A binding site lined with arginine and lysine poses an awkward chemical problem: its charged groups are already well served by water, and a binder must repay the cost of displacing that water while also fitting the nonpolar side chains between them. Here such a site lay on the largely helical surface of 30S ribosomal protein S23 from Bacteroidota.

The target sequence: MFLNLKHKSLDVYLVIRELVKETYKVNILLPVEERFNMIQQIRRAAISVKLNLAEGSTRKSEAERRRFYEISRGSEVEIDAALESAVDLNYFVIEDLNHIGVLLNRCFAMISKMIEK

The starting design, a 77-residue minibinder: MSKEEKETLKLLKKLAKKIEEIEKYGDIDDPDIVDEVIDLFDEAYEAVSRLPEEIADKLYEVVDDLMDKYVEYRLSR

Here is the predicted structure of the unmutated complex.
Amino acid sequence: MFLNLKHKSLDVYLVIRELVKETYKVNILLPVEERFNMIQQIRRAAISVKLNLAEGSTRKSEAERRRFYEISRGSEVEIDAALESAVDLNYFVIEDLNHIGVLLNRCFAMISKMIEK
Amino acid sequence: MSKEEKETLKLLKKLAKKIEEIEKYGDIDDPDIVDEVIDLFDEAYEAVSRLPEEIADKLYEVVDDLMDKYVEYRLSR
């Protein structure tokens, strides 16, 4: 960690680091048949959450920061929707997703607050 | 060092080199380059996630540092 970027000291950054880790852990449970569908969708969305938060935090314009934060939050919704589908398809029981669900809710709330500022 | 750990370290070196090449020669705003970078990060996170937790936690930080380097480069452009 070579830069002391503003976003690195934020509580949301710490939660997003854990969200990414948890996303890759739970995806191990998905069947290999979803490799180029659901698994790819979830993993790319998790990276998008983190990347767009970091990008937004470096922008000087309030409009640009909001734009990136909204993309980050939209990617969280995408993760949530894909996991809901995975439960509907019986790939998970809800209890498998307790931890990632807590992280998603926290990230969503924190980013939403950052967007309202 | 396990075979999986060695392969993961090779992948992280490949990612670092790719980011440096993009910094020097790439069009950082090219959608195809952005997609390639996301795919490389996905491959890196996936590989790290397969390692024992103690080792994985250290290498997640390495991947995070590479992502921060990539963001820093985009900011400078």

Every structure and every judgment of binding below came from computation rather than experiment. The binder met the target through its second and third helices. At each step, a script introduced mutations into the parent, the best design so far.

With D57E and M67Q applied in step 1, predicted binding was reduced. On the binder's third helix, Glu57 preserved the salt bridge to the target's Lys21. Gln67 still lay against the target's Lys50 and Leu51 and added a hydrogen bond to the lysine, while the binder's Tyr70 lost touch with Leu51. These contacts did not clearly explain the decline, and the parent stayed.

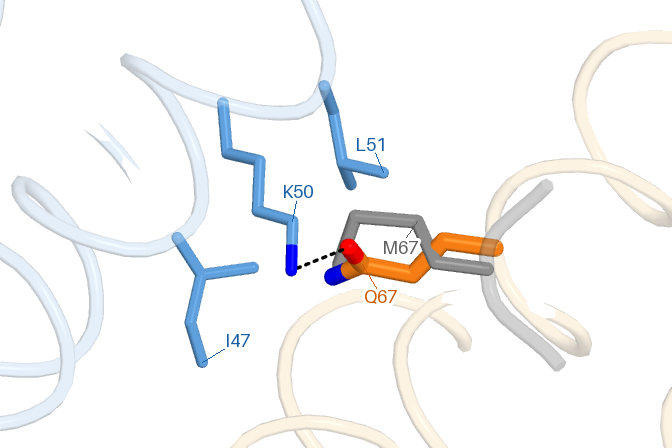
M67Q beside the target's Ile47, Lys50 and Leu51, with the old side chain gray, the new one orange and target residues blue. Here and below, any dashes link polar atoms that lie close in one sampled model; the text counts only contacts that most of the models share.

After D42M, D65I and E72W in step 2, the binder showed a large loss in predicted affinity, and no reliable pose emerged. Asp42, on its second helix, had hydrogen-bonded to the target's Tyr24 and formed a salt bridge with Arg43. Methionine could replace neither interaction, a plausible cause, although the variant also shed two other acids.

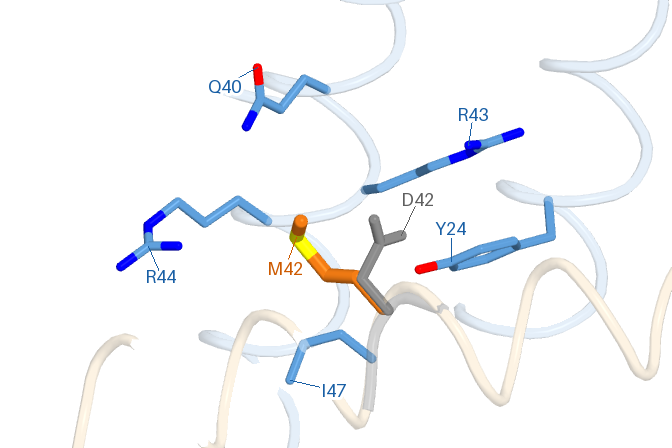
D42M near the target's Tyr24, Arg43, Arg44 and Ile47.

In step 3, E46A and Y60F strengthened the modelled association relative to the parent. Glu46 had rested against the target's Tyr24 and Arg43 without forming a salt bridge; alanine kept only the tyrosine contact. Phe60 lay against the target's Lys21, as tyrosine had. Removing polar groups that lacked partners may have made burial cheaper. Both mutations were carried forward.

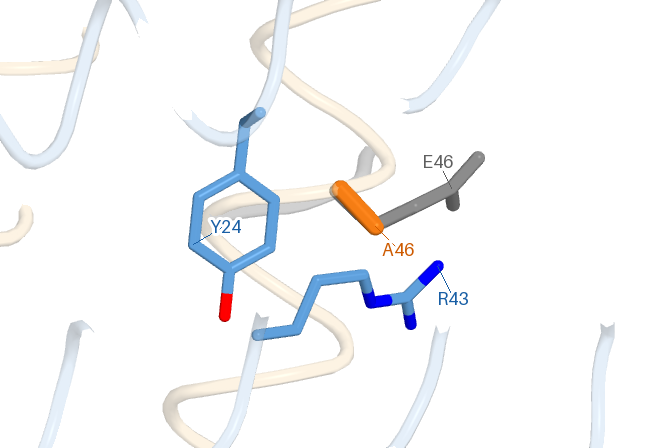
E46A beside the target's Tyr24 and Arg43.

Carrying E72Q and R74L, the step 4 binder was predicted to attach less firmly. Near the end of the third helix, Arg74 had paired with the target's Glu55, whereas leucine only grazed Glu55 and Thr58. Gln72 also gave up a contact with the target's Leu3. The salt bridge was perhaps worth arginine's uncomfortable proximity to the target's Arg59. The parent remained.

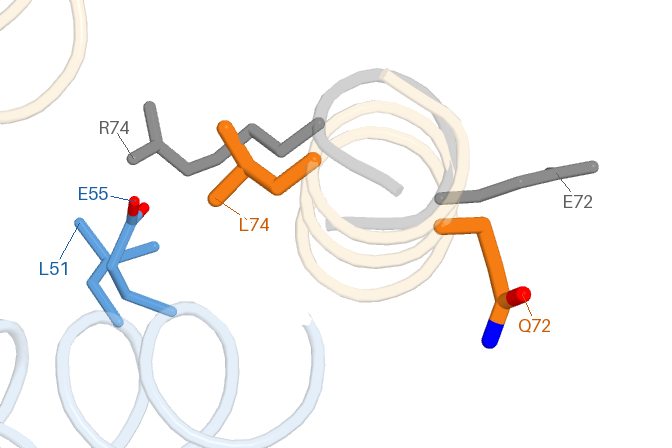
R74L and E72Q near the target's Leu51 and Glu55, with the old binder overlaid on the new pose.

In step 5, the D42N and A46S variant greatly underperformed the parent in predicted binding and could not be placed with confidence. Asparagine keeps aspartate's shape but lacks the charge that attracted the target's Arg43, while serine adds a hydroxyl where alanine had touched the target's Tyr24. Either could have been responsible.

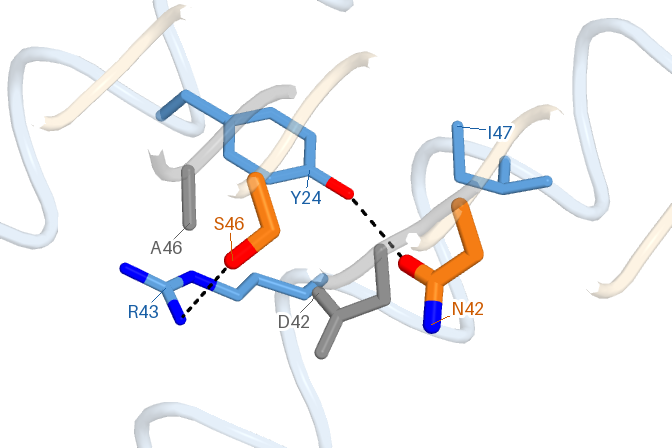
D42N and A46S near the target's Tyr24, Arg43 and Ile47.

With D35N, F41M and Y45R applied in step 6, modelled binding fell sharply. Tyr45 had covered the target's Val20, Tyr24 and Ile47. Arginine lost Ile47 and brought positive charge close to the target's Lys50, probably a poor exchange. Asn35 and Met41 lost their predecessors' faint contacts, and the binder's Asp39 lost its salt bridge to the target's Arg44.

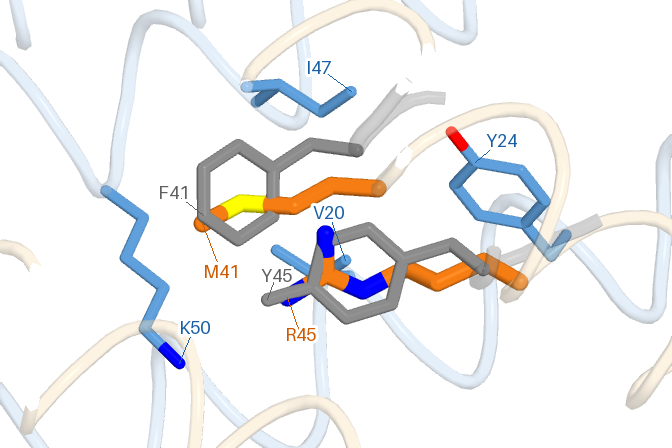
Y45R and F41M near the target's Val20, Tyr24, Ile47 and Lys50.

After D42Y, D64Q and M67Y in step 7, predicted affinity dropped far below the parent's, with no dependable pose. Besides removing Asp42, these mutations neutralized Asp64, which had bridged the target's Arg17 and Lys50, and put a ring where flexible Met67 had fitted. Lost charge pairing and crowding were both plausible.

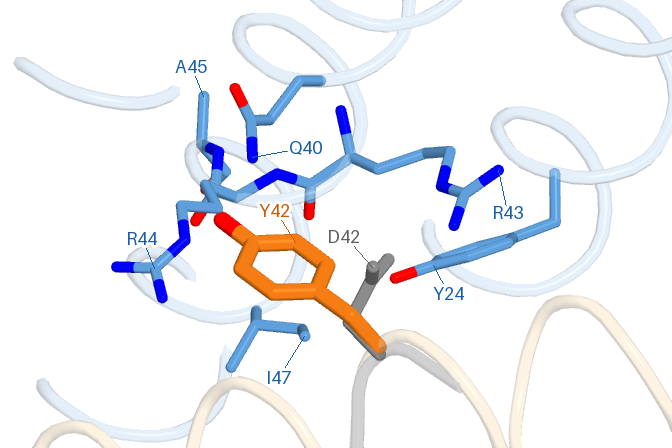
D42Y near the target's Tyr24, Arg43 and Arg44, with the variant overlaid on the earlier pose.

In step 8, Y45V, F60Q and V71F greatly weakened the modelled association, leaving the pose uncertain. Valine probably could not span the target patch that Tyr45 had covered, and glutamine offered less nonpolar surface to the target's Lys21. Phenylalanine may have been too bulky where Val71 had met the target's Ala54.

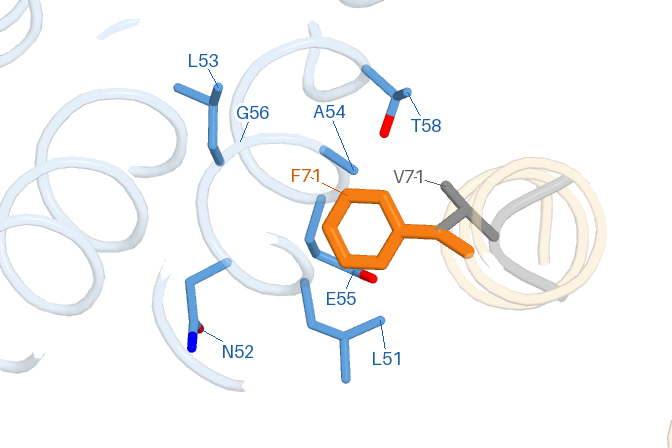
V71F near the target's Leu51, Ala54 and Thr58, with the variant overlaid on the earlier pose.

Carrying A46V and V71Y, the step 9 binder was expected to attach much less firmly, and its placement was unresolved. Both mutations enlarged small side chains that had sat directly against the target, at Tyr24 and Ala54 respectively, suggesting limited room at one or both sites.

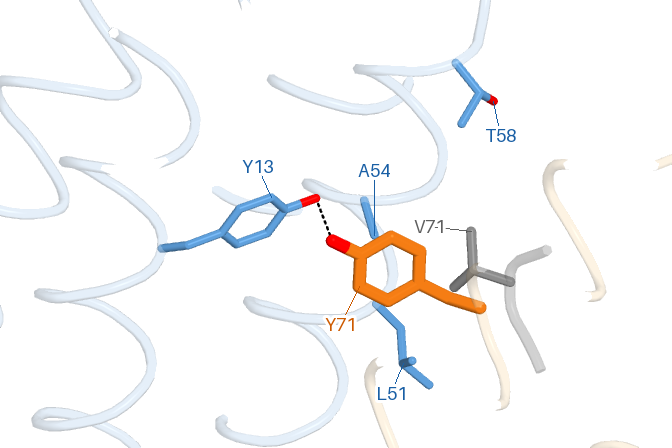
V71Y near the target's Tyr13, Leu51, Ala54 and Thr58.

In step 10, the D64S, D68M and V71I variant fell far short of the parent's predicted binding. Ser64 hydrogen-bonded to the target's Lys50 but forfeited the salt bridges to Arg17 and Lys50. Met68 surrendered hydrogen bonds to the target's His7 and Tyr13 and a salt bridge to Lys8. Ile71 additionally reached the target's Leu51, but extra packing apparently could not offset these losses.

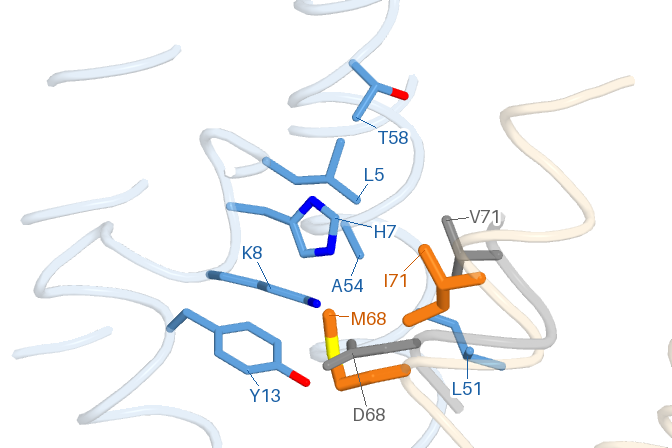
D68M and V71I near the target's His7, Lys8, Tyr13, Leu51 and Ala54.

With D35E, F41M and M67S applied in step 11, predicted binding was enhanced. Met41 settled against the target's Ile47 and Leu51, where phenylalanine had only brushed Ile47. Ser67 traded packing for a hydrogen bond to the target's Lys50, whose salt bridge passed from the binder's Asp64 to Asp68. Asp68 also engaged the target's Arg17, while Glu35 made no steady contact. No mutation could claim sole credit; all were carried forward.

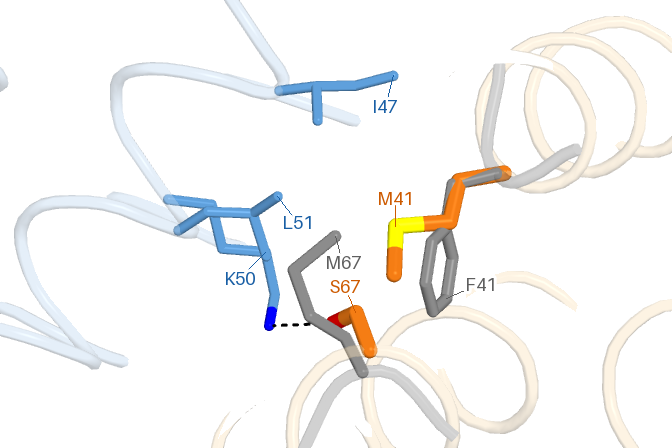
M67S and F41M beside the target's Ile47, Lys50 and Leu51.

After A46V and D65A in step 12, the binder showed a steep loss in computed affinity. Val46 touched the target's Arg43 as well as Tyr24, but the binder's Ser49 lost contact with that tyrosine. Ala65 abandoned a salt bridge that aspartate had by now formed with the target's Arg17. Branched valine, less suited to helices than alanine, may have disturbed the fit.

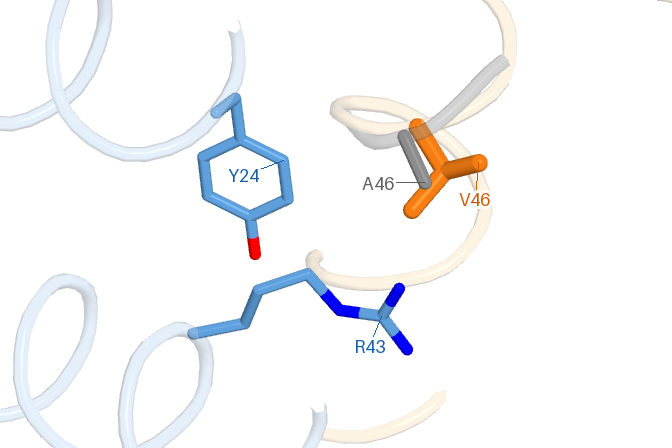
A46V beside the target's Tyr24 and Arg43.

In step 13, Y45R, E53Q and R74I severely weakened the predicted association, and no trustworthy pose remained. Arginine again replaced the Tyr45 ring, while the other mutations removed the binder's charged partners for the target's Lys25 and Glu55. Their separate costs could not be untangled.

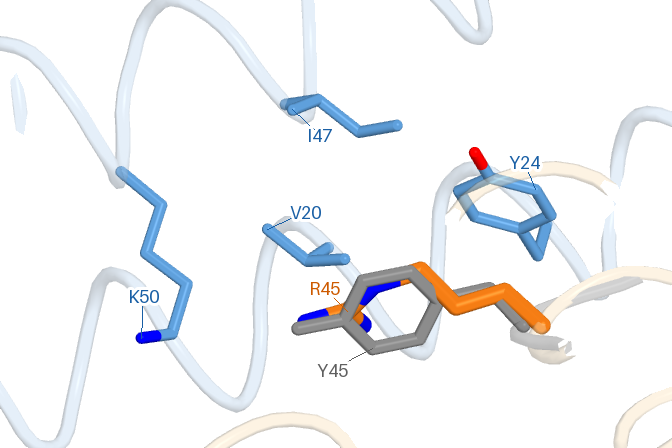
Y45R near the target's Val20, Tyr24, Ile47 and Lys50, with the variant overlaid on the earlier pose.

Carrying A46G, S49H and F60L, the step 14 binder was predicted to attach far less firmly and lacked a well-defined pose. Ala46 and Ser49 had both touched the target's Tyr24. Glycine may have loosened the helix and histidine crowded the tyrosine, while leucine replaced the ring facing the target's Lys21.

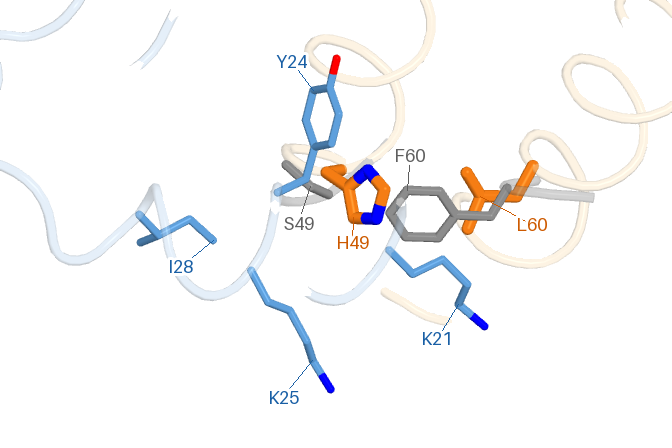
S49H and F60L near the target's Lys21, Tyr24, Lys25 and Ile28.

In step 15, the E53G, V71T and L75K variant roughly paralleled the parent in modelled binding. Gly53 lost the salt bridge to the target's Lys25, valine-sized Thr71 kept the contact with Ala54, and Lys75 touched Thr58 but no longer Glu55. These positions seemed tolerant, though effects might have cancelled. The parent was retained.

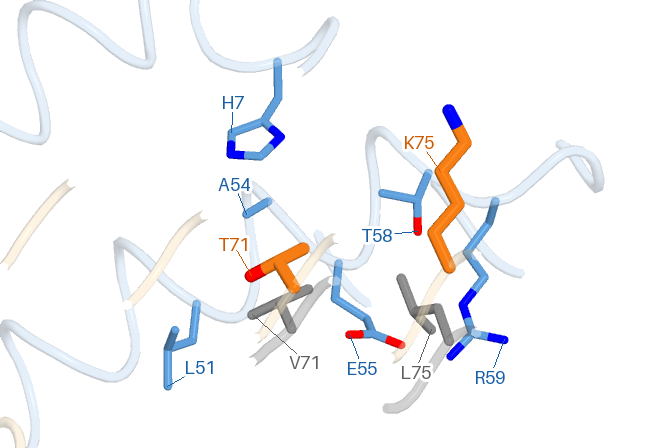
V71T and L75K near the target's Ala54, Glu55, Thr58 and Arg59.

With V34K, S49A and L75A applied in step 16, predicted binding improved. Lys34, like valine before it, made no steady target contact. Ala49 kept the contact with the target's Tyr24, Ala75 kept Thr58 but released Glu55, and the binder's Ile38 gained packing against the target's Ile47. Alanine's preference for helices may have helped, but the contacts gave no clear explanation. This variant became the parent.

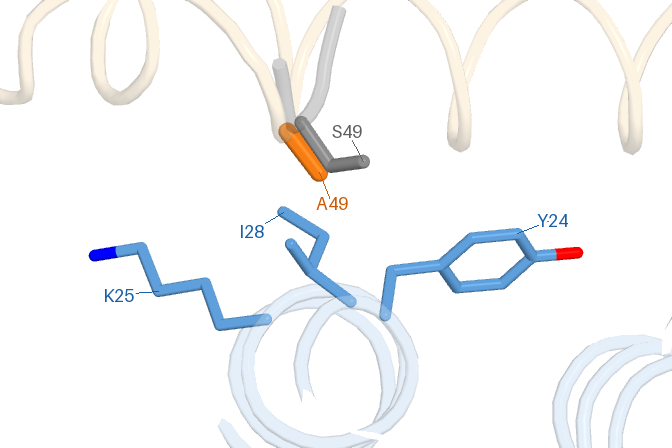
S49A beside the target's Tyr24, Lys25 and Ile28.

After E53D, F60L and D65L in step 17, predicted affinity was about level with the parent's. Asp53 preserved the salt bridge to the target's Lys25, and Leu60 lay against Arg17 and Lys21 instead of Lys21 and Tyr24. Leu65 lost the salt bridge to the target's Arg17. That tolerance hinted that Val46 had been the greater liability in step 12. The parent stayed.

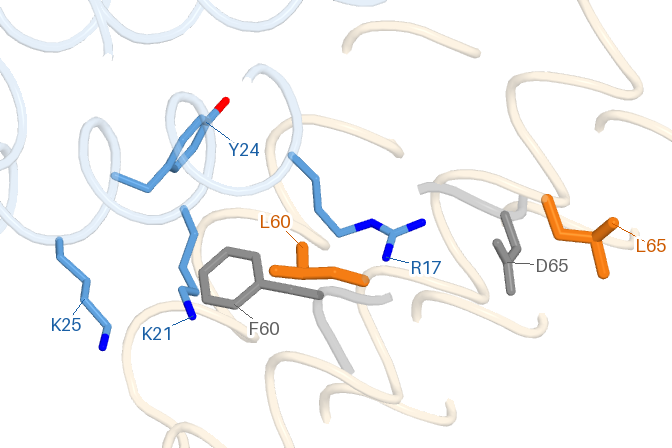
F60L and D65L near the target's Arg17, Lys21, Tyr24 and Lys25.

The best design overall came from step 16 and combined V34K, D35E, F41M, E46A, S49A, Y60F, M67S and L75A. It had a confidently modelled interface and far better predicted binding than the start.

Its sequence: MSKEEKETLKLLKKLAKKIEEIEKYGDIDDPDIKEEVIDLMDEAYAAVARLPEEIADKLFEVVDDLSDKYVEYRASR

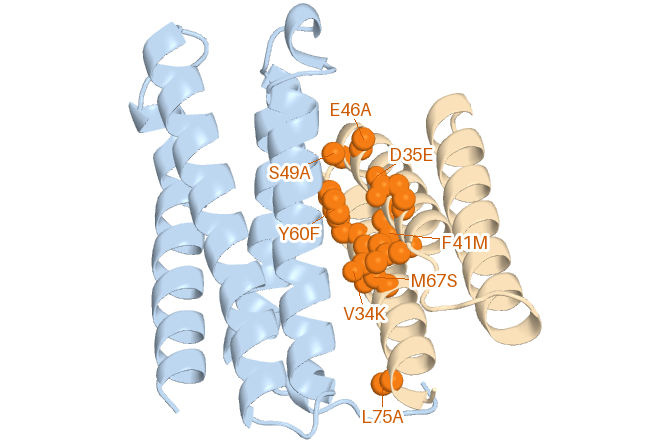
The final complex, with the target pale blue, the binder pale orange and side chains that differ from the start as orange spheres.

The predictions favored a binder that surrounded nonpolar packing with well-placed charges, although combined mutations left each position's role an inference. Ile38, Met41 and Tyr45 together covered the target's Val20, Tyr24, Ile47 and Leu51. Asp42 engaged the target's Tyr24 and Arg43, Asp64 and Asp68 served its Arg17 and Lys50, and Arg74 paired with its Glu55.

Elsewhere on the binder, the predictions favored alanine at 46 and 49, a nonpolar residue at 60, a small hydrogen-bonding side chain at 67 and something valine-sized at 71, with more latitude at 53, 65 and 75. They argued against neutralizing the acids at 42, 64 and 68, replacing Tyr45 with arginine or valine, and adding bulk at 46 or 71.